# Designing a minibinder for a winged helix-turn-helix protein

The target is a winged helix-turn-helix domain-containing protein from the Terrabacteria group.

Target sequence: MLTVGDLTLDPATRAVARGGEPIALRPKEHALLELFMRRPGEVLERAEILDKVWDLHFDGMSNVVDSHVKSLRSKIGKDKIETVWRVGYRLLP

Starting binder: GEEEEEEEEEELEDEEKMVRLAKVALEIIEQLSPEKAEKLRAEFKEIFAEADSAGEITKKVVRKFYDATRDAMLAAGIGEDDPPMKRFEGAAN

Folding the sequences together gives this model.
Amino acid sequence: MLTVGDLTLDPATRAVARGGEPIALRPKEHALLELFMRRPGEVLERAEILDKVWDLHFDGMSNVVDSHVKSLRSKIGKDKIETVWRVGYRLLP
Amino acid sequence: GEEEEEEEEEELEDEEKMVRLAKVALEIIEQLSPEKAEKLRAEFKEIFAEADSAGEITKKVVRKFYDATRDAMLAAGIGEDDPPMKRFEGAAN
Repeated sequence: MLTVGDLTLDPATRAVARGGEPIALRPKEHALLELFMRRPGEVLERAEILDKVWDLHFDGMSNVVDSHVKSLRSKIGKDKIETVWRVGYRLLP
Repeated sequence: GEEEEEEEEEELEDEEKMVRLAKVALEIIEQLSPEKAEKLRAEFKEIFAEADSAGEITKKVVRKFYDATRDAMLAAGIGEDDPPMKRFEGAAN
């Protein structure tokens, strides 16, 4: 069970909740959130996120990360994930 | 509202398709020759530069990527009924 603030994620069941209320995520949104919740407060670079979540080692497709972070924010709370300009993103503890 | 949310969902699906296609194409071409893989990677970068400048992946960009990759595999001697081609076409769905 991962817990960051009012977010919970159970890797075994894939259950995600905010304040105890279940949240439905797309598969890549779930993987993205799990990555953030395993490294709360850490700035994750776009290329690392692309590699870890999409298993793609390719320069030039990082906008996929941006689009999925936007979608994830709309589901878990817009203030949960901070944009670190020109670097990447971090989940706020 | 709802119309913007539906457009965002479609954009995410197009981006996921592009990543899926890129992963499969790069894996297949790497098995054939480093020279052909390098050439295809250069074509991918050009296509994605267009998408980055527009700030989104469009159906036009996906079509260009699909056609360029398919043509490269045919030129490399991969036939339409060969397992690598079938895998690539399956990833487009």

All structures and binding effects here are computed predictions, not measurements, and they may be mistaken.

## The binder's first helix and the loop after its second

Step 1. What does E56H/I57A do in the binder's loop?

Prediction: The variant is expected to be a weaker binder than the starting design, which remains the incumbent. Binder E56 has no lasting target contact and I57 only grazes target N63, yet the variant cannot be placed reliably on the target. Such sparse contacts do not explain the loss.

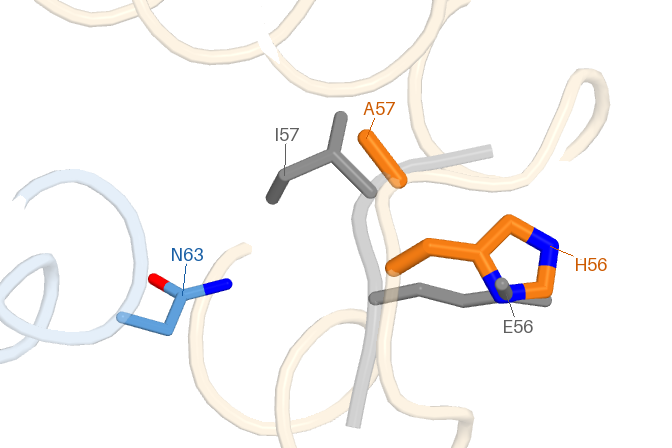
E56H/I57A near target N63, with the variant overlaid on the earlier design's pose, old side chains in gray, new ones in orange and target residues in blue. Dashes in these pictures mark polar contacts in a single prediction; some don't hold up in repeat predictions, and the text doesn't count them.

Step 2. How does E15Q/E16D/K23R, along the first helix, compare?

Prediction: A stronger binder is expected, and all three substitutions are kept. Binder Q15 preserves the hydrogen bond to target S67 and the contact with V64. The shorter D16 still bonds to target H68, while adding a hydrogen bond to W54 and a salt bridge with R26. Binder R23 rests against target D55 but gives up the lysine's contacts with W54 and L56. The aspartate's polar network is the likeliest benefit, though it is not tested alone.

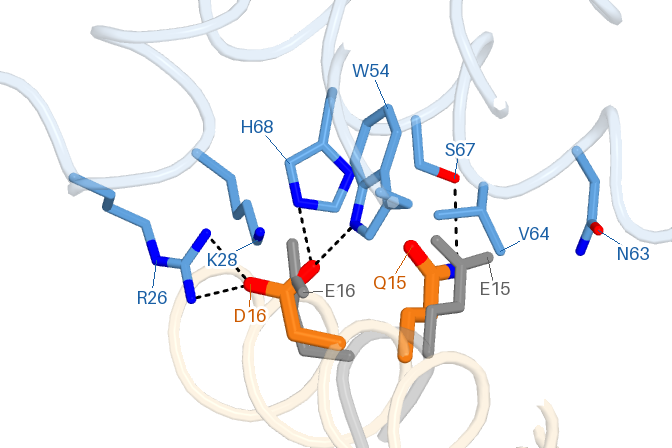
E16D and E15Q with target R26, W54, V64, S67 and H68.

Step 3. What follows from L12H/E13R/R41Q/F48A, spread over the first two helices?

Prediction: This is expected to be a weaker binder. Binder L12 lies against target R26, S67 and H68, whereas histidine holds only R26. Binder A48 touches target F58 instead of M61, and the faint contacts at 13 and 41 vanish. Binder D16 also loses its links to R26 and W54, which new polar contacts elsewhere apparently cannot repay.

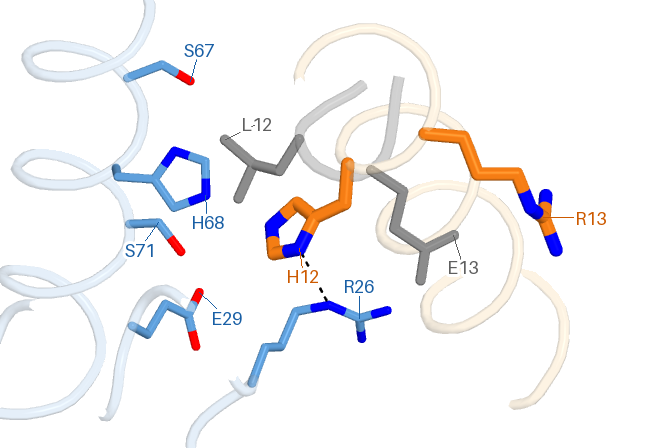
L12H and E13R with target R26, S67 and H68.

Step 4. Where does E9L/L12F/D16E/K45Q leave the design?

Prediction: It is expected to be a much weaker binder, with no dependable bound arrangement. Binder E9 only brushes target R26, but L12 and D16 are closely engaged there, and both become larger. Glutamine at binder 45 also removes the charge that pairs with target D59. Crowding and lost charge pairing are both plausible causes.

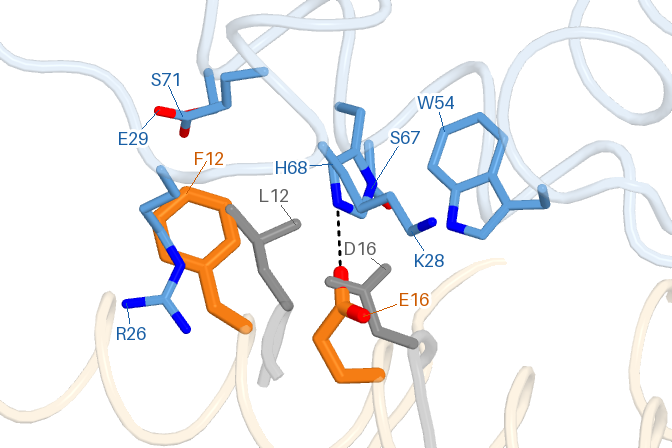
L12F and D16E with target R26, W54, S67 and H68.

Step 5. What about E9I/V19A, both in the first helix?

Prediction: Expect a weaker binder. Binder V19 meets the nonpolar group of target W54, L56 and V64, while alanine reaches only W54. Binder I9 loses the light touch on target R26, and F48 slips off target M61. This step cannot separate the two substitutions.

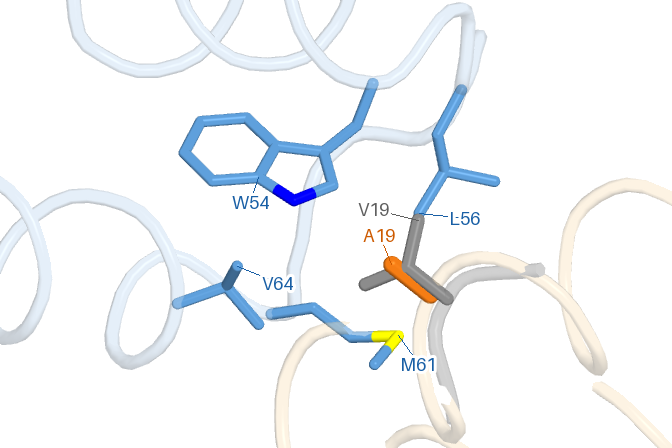
V19A with target W54, L56, M61 and V64.

## The target's F58 loop and the helices around it

Step 6. What happens with F44M/K45R in the binder's second helix?

Prediction: The pair is expected to make a stronger binder and joins the incumbent. Both positions still lie against target F58, and binder R45 retains the salt bridge with target D59. Binder F48 gains contact with target V64. Flexible methionine and arginine's flat charged group may let the helix settle better around the target's ring.

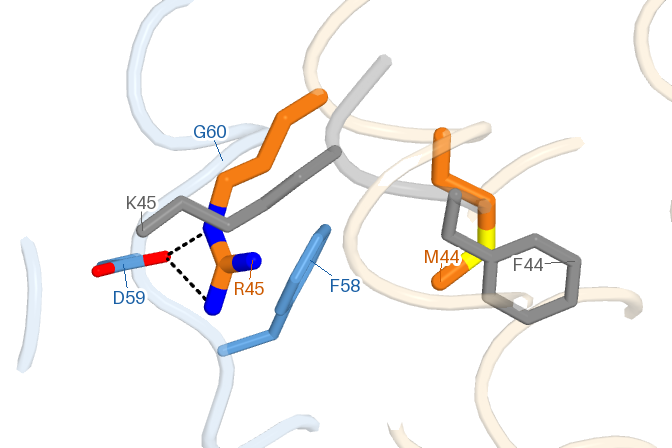
K45R and F44M with target F58, D59 and G60.

Step 7. How does the design respond to E9L/L12Q/R45Q/F48Q?

Prediction: A much weaker binder is expected, and its position on the target is unresolved. Polar glutamine replaces binder L12, beside target R26, S67 and H68, and binder F48, beside target M61, N63 and V64. The charge facing target D59 goes too. Disturbing both helices' footholds at once probably leaves too little to hold.

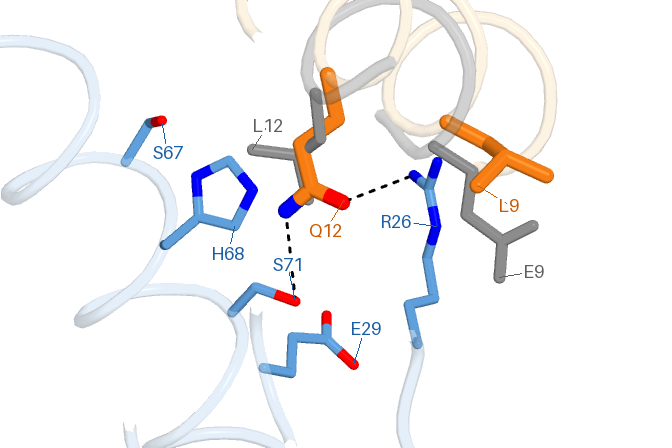
L12Q and E9L with target R26, S67 and H68.

Step 8. What if the second helix alone changes, through M44T/R45F/F48H?

Prediction: This is expected to be a far weaker binder, with no trustworthy complex to inspect. Threonine offers target F58 less nonpolar surface than methionine, phenylalanine cannot form a salt bridge with target D59, and histidine brings polarity to target M61 and V64. Any of these could contribute.

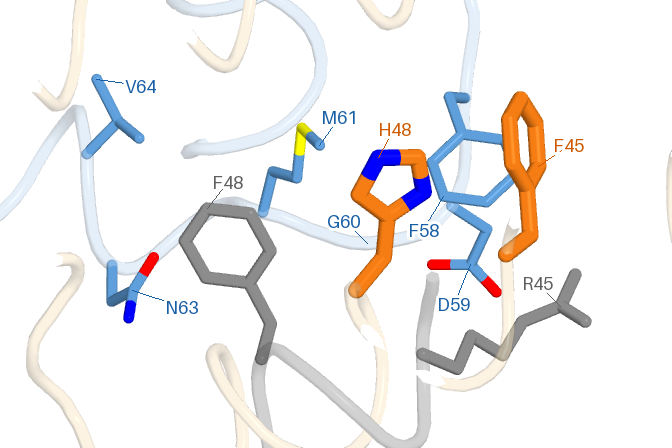
F48H and R45F with target F58, D59, M61 and V64.

Step 9. What comes of I28L/E43L, in the first and second helices?

Prediction: The result is expected to be a much weaker binder. Neither position touches the target steadily, before or after. Yet binder A22 leaves target L56, and binder F48 leaves N63 and V64. A shift in how the binder's helices sit together could explain this, but that is an inference.

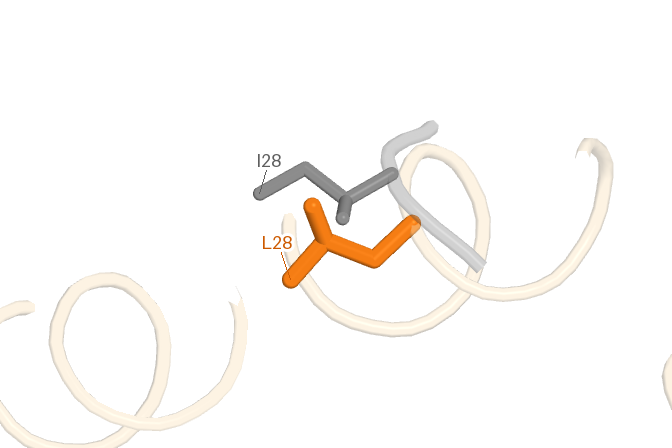
I28L, with no target residue close enough to draw.

Step 10. How does L26G/M44L/F48Y/F65M fare?

Prediction: It is expected to be a far weaker binder, lacking a reliable docking position. In the incumbent, binder L26 skims target L56, M44 meets F58, and F48 and F65 both meet M61. Glycine can destabilize a helix, and tyrosine adds a hydroxyl near nonpolar surface, so even the conservative-looking changes are hard to judge in this company.

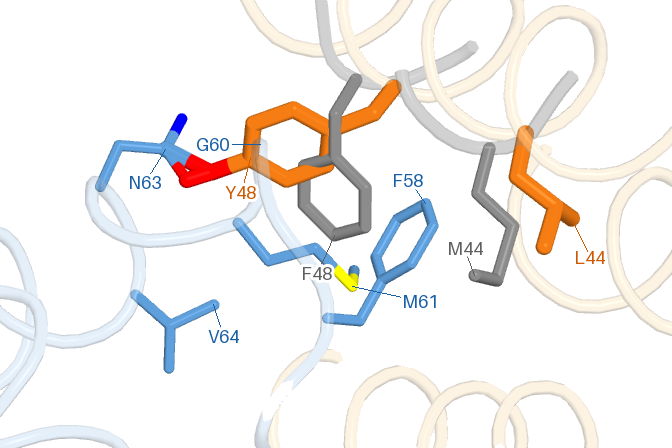
F48Y and M44L with target F58, M61, N63 and V64.

Step 11. What does V19A do when paired with S53A?

Prediction: This combination is expected to be a stronger binder and becomes the incumbent. Binder A19 again keeps only target W54, dropping L56 and V64, while binder L26 gains contact with target F58. Position 53 stays off the target, though alanine generally favors a helix more than serine does. Since V19A also appears in step 5, its partner or the intervening changes evidently matter.

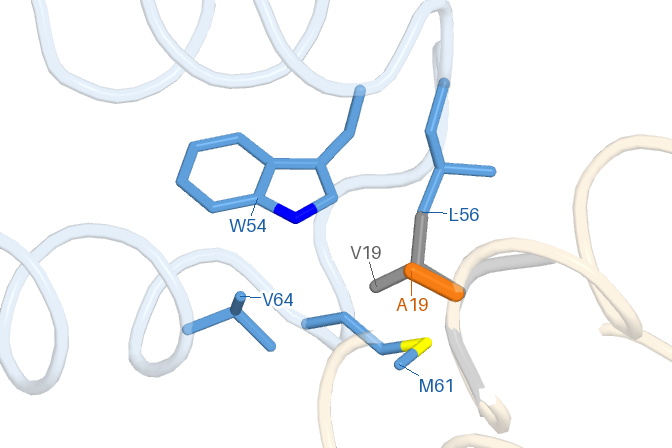
V19A with target W54, L56, M61 and V64.

Step 12. What is the effect of I29M/R63Q, in the first and third helices?

Prediction: Expect a much weaker binder. Neither position has a steady target partner in either design. Elsewhere, binder D16 loses target K28, R41 loses F58 and F65 loses M61, while binder M18 gains M61 and F48 gains G60. The effect appears indirect, and the contacts do not reveal its origin.

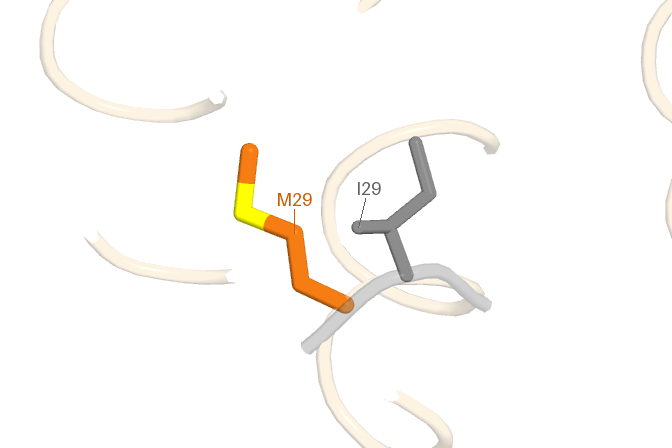
I29M, with no target residue near enough to show.

Step 13. How does A22L/R41A/R45H/F65S play out?

Prediction: The variant is expected to be a far weaker binder. Leucine at binder 22 does reach target L56, F58 and M61 more fully than alanine. However, binder A41 releases F58, H45 loses the D59 salt bridge, and S65 releases M61. Binder M44 and F48 also leave F58 and M61 respectively. The new contacts seem a poor exchange for the established ones.

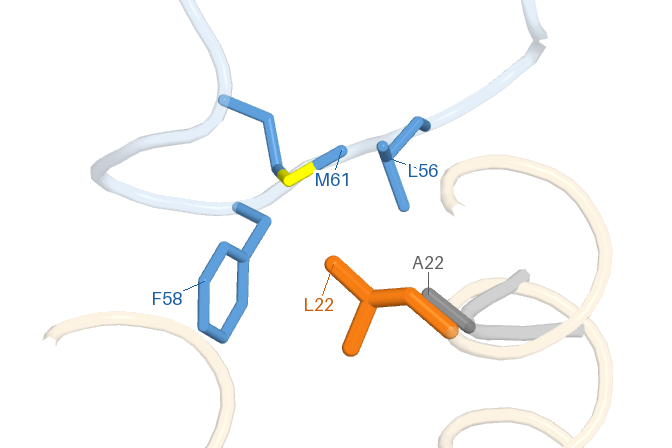
A22L with target L56, F58 and M61.

## The interface's edges and the supporting helices

Step 14. What do we get from A54Q/M73L?

Prediction: It is expected to be about as strong a binder as the incumbent, and is not carried forward. These positions in the binder's second and third helices make no lasting target contact with either side chain, consistent with the unchanged outcome.

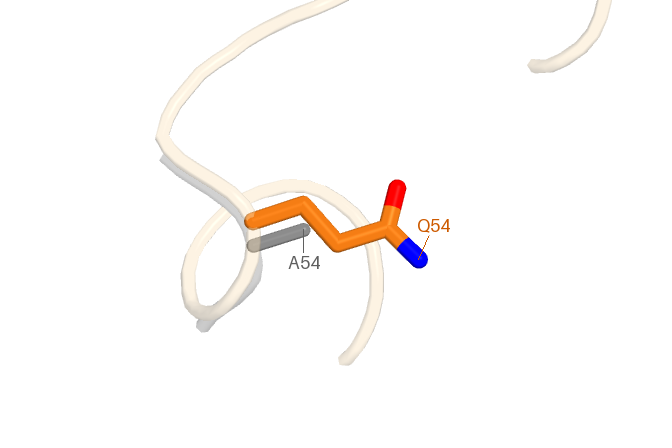
A54Q, with no target residue within drawing distance.

Step 15. And from G1S/D52I/A68V/M73L?

Prediction: A stronger binder is expected, and all four substitutions are adopted. Only binder 52 touches the target, trading aspartate's hydrogen bond to N63 for isoleucine's close packing against it. Binder R45 gains target G60, although Q15 loses V64 and binder E27 approaches the like-charged target D55. Isoleucine may help by sparing the cost of stripping water from a charge, but the other substitutions could share the credit.

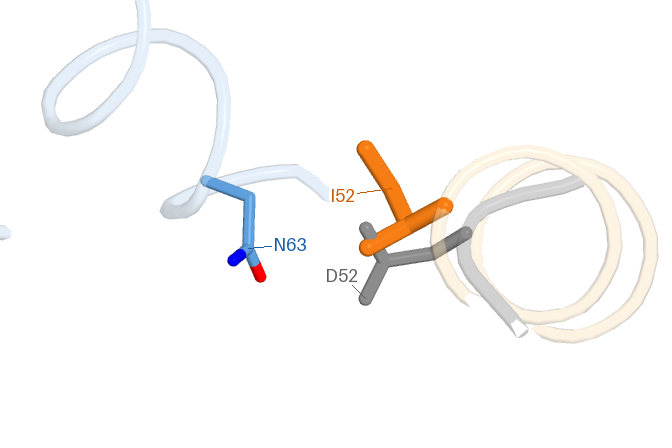
D52I beside target N63.

Step 16. Where does E43L/K64T/K86R stand?

Prediction: It is expected to be a weaker binder. None of these positions holds the target, before or after. Binder R41 gains a hydrogen bond to the backbone of target H57, but R45 loses G60 and F65 loses M61. E43L is shared with step 9, which raises suspicion without isolating it.

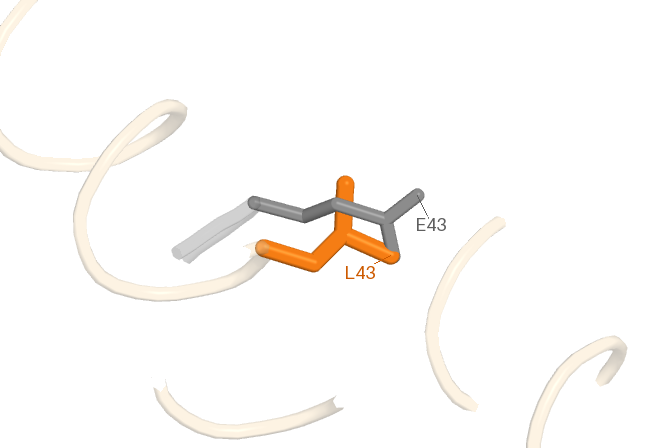
E43L, with no target residue close enough to appear.

Step 17. What results from E9Y/A19L/A22L/R41K?

Prediction: This design is expected to be a much weaker binder. Binder Y9 lies against target R26, L19 extends beyond W54 to L56, M61 and V64, and L22 meets L56 and F58. Binder K41 keeps F58, but I52 loses target N63. The added bulk may hold the second helix out of position, or the lost acid at 9 may matter. More contact need not mean a better fit.

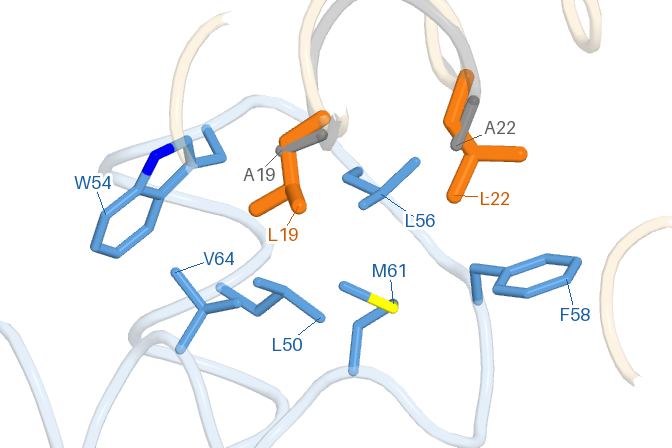
A19L and A22L with target W54, L56, F58, M61 and V64.

Step 18. What does E30K/I57A bring?

Prediction: A weaker binder is expected, so the incumbent stays. Neither position contacts the target steadily in either design. Binder Q15 and M18 gain target V64 and M61, but the second helix loosens: R45 leaves G60, F48 leaves V64 and I52 leaves N63. I57A also occurs in step 1, suggesting that this loop residue may support the helix.

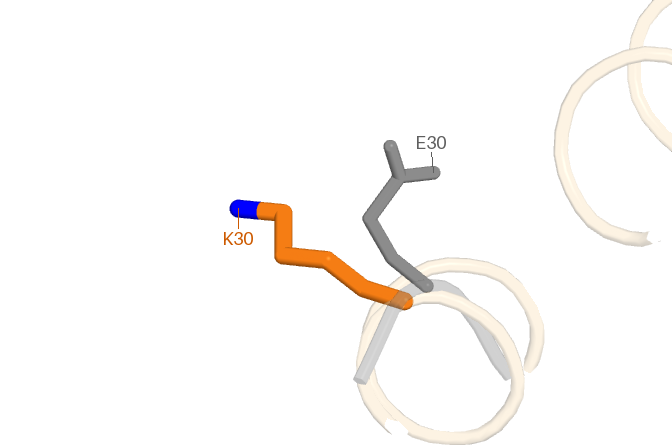
E30K, with no target residue near enough to include.

## What this target wants

The best design comes from step 15 and carries G1S/E15Q/E16D/A19-related and second-helix changes, in full G1S/E15Q/E16D/V19A/K23R/F44M/K45R/D52I/S53A/A68V/M73L. It is expected to be a much stronger binder than the start, and its interface is modelled with confidence.

Final binder: SEEEEEEEEEELEDQDKMARLARVALEIIEQLSPEKAEKLRAEMREIFAEAIAAGEITKKVVRKFYDVTRDALLAAGIGEDDPPMKRFEGAAN

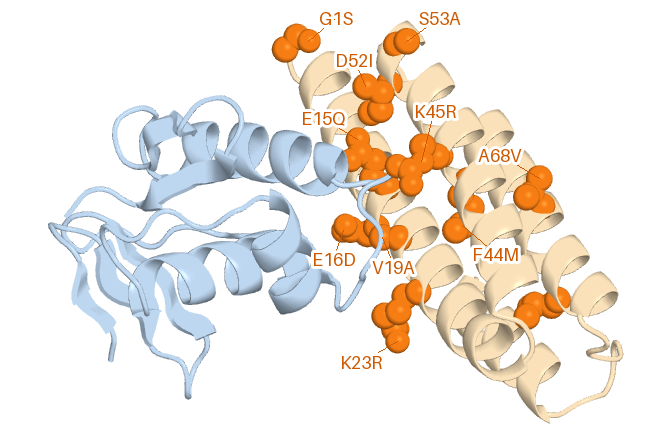
The whole final complex, with the target in pale blue, the binder in pale orange and side chains that differ from the start as orange spheres.

On the binder's first helix, the predictions favor leucine at 12 against target R26, S67 and H68, a hydrogen-bonding glutamine at 15 for S67, and a short acid at 16 linking R26, W54 and H68. Alanine suffices at binder 19 beside target W54, with R23 resting on target D55.

Around target F58, they favor the nonpolar surfaces of binder L26 and M44 and the long side chains of R41 and R45, with a positive charge at 45 for target D59. Binder F48 and F65 cover target M61, F48 also reaches V64, and I52 lies against N63.

The predictions argue against replacing binder L12 or F48, removing the charge at 45 or the acid at 9, and placing leucine at 22. They also caution against changing binder I28, I29, E43 or I57 merely because these sit away from the target. Every substitution is tested in company, so these preferences are firmer for the combinations than for any single residue.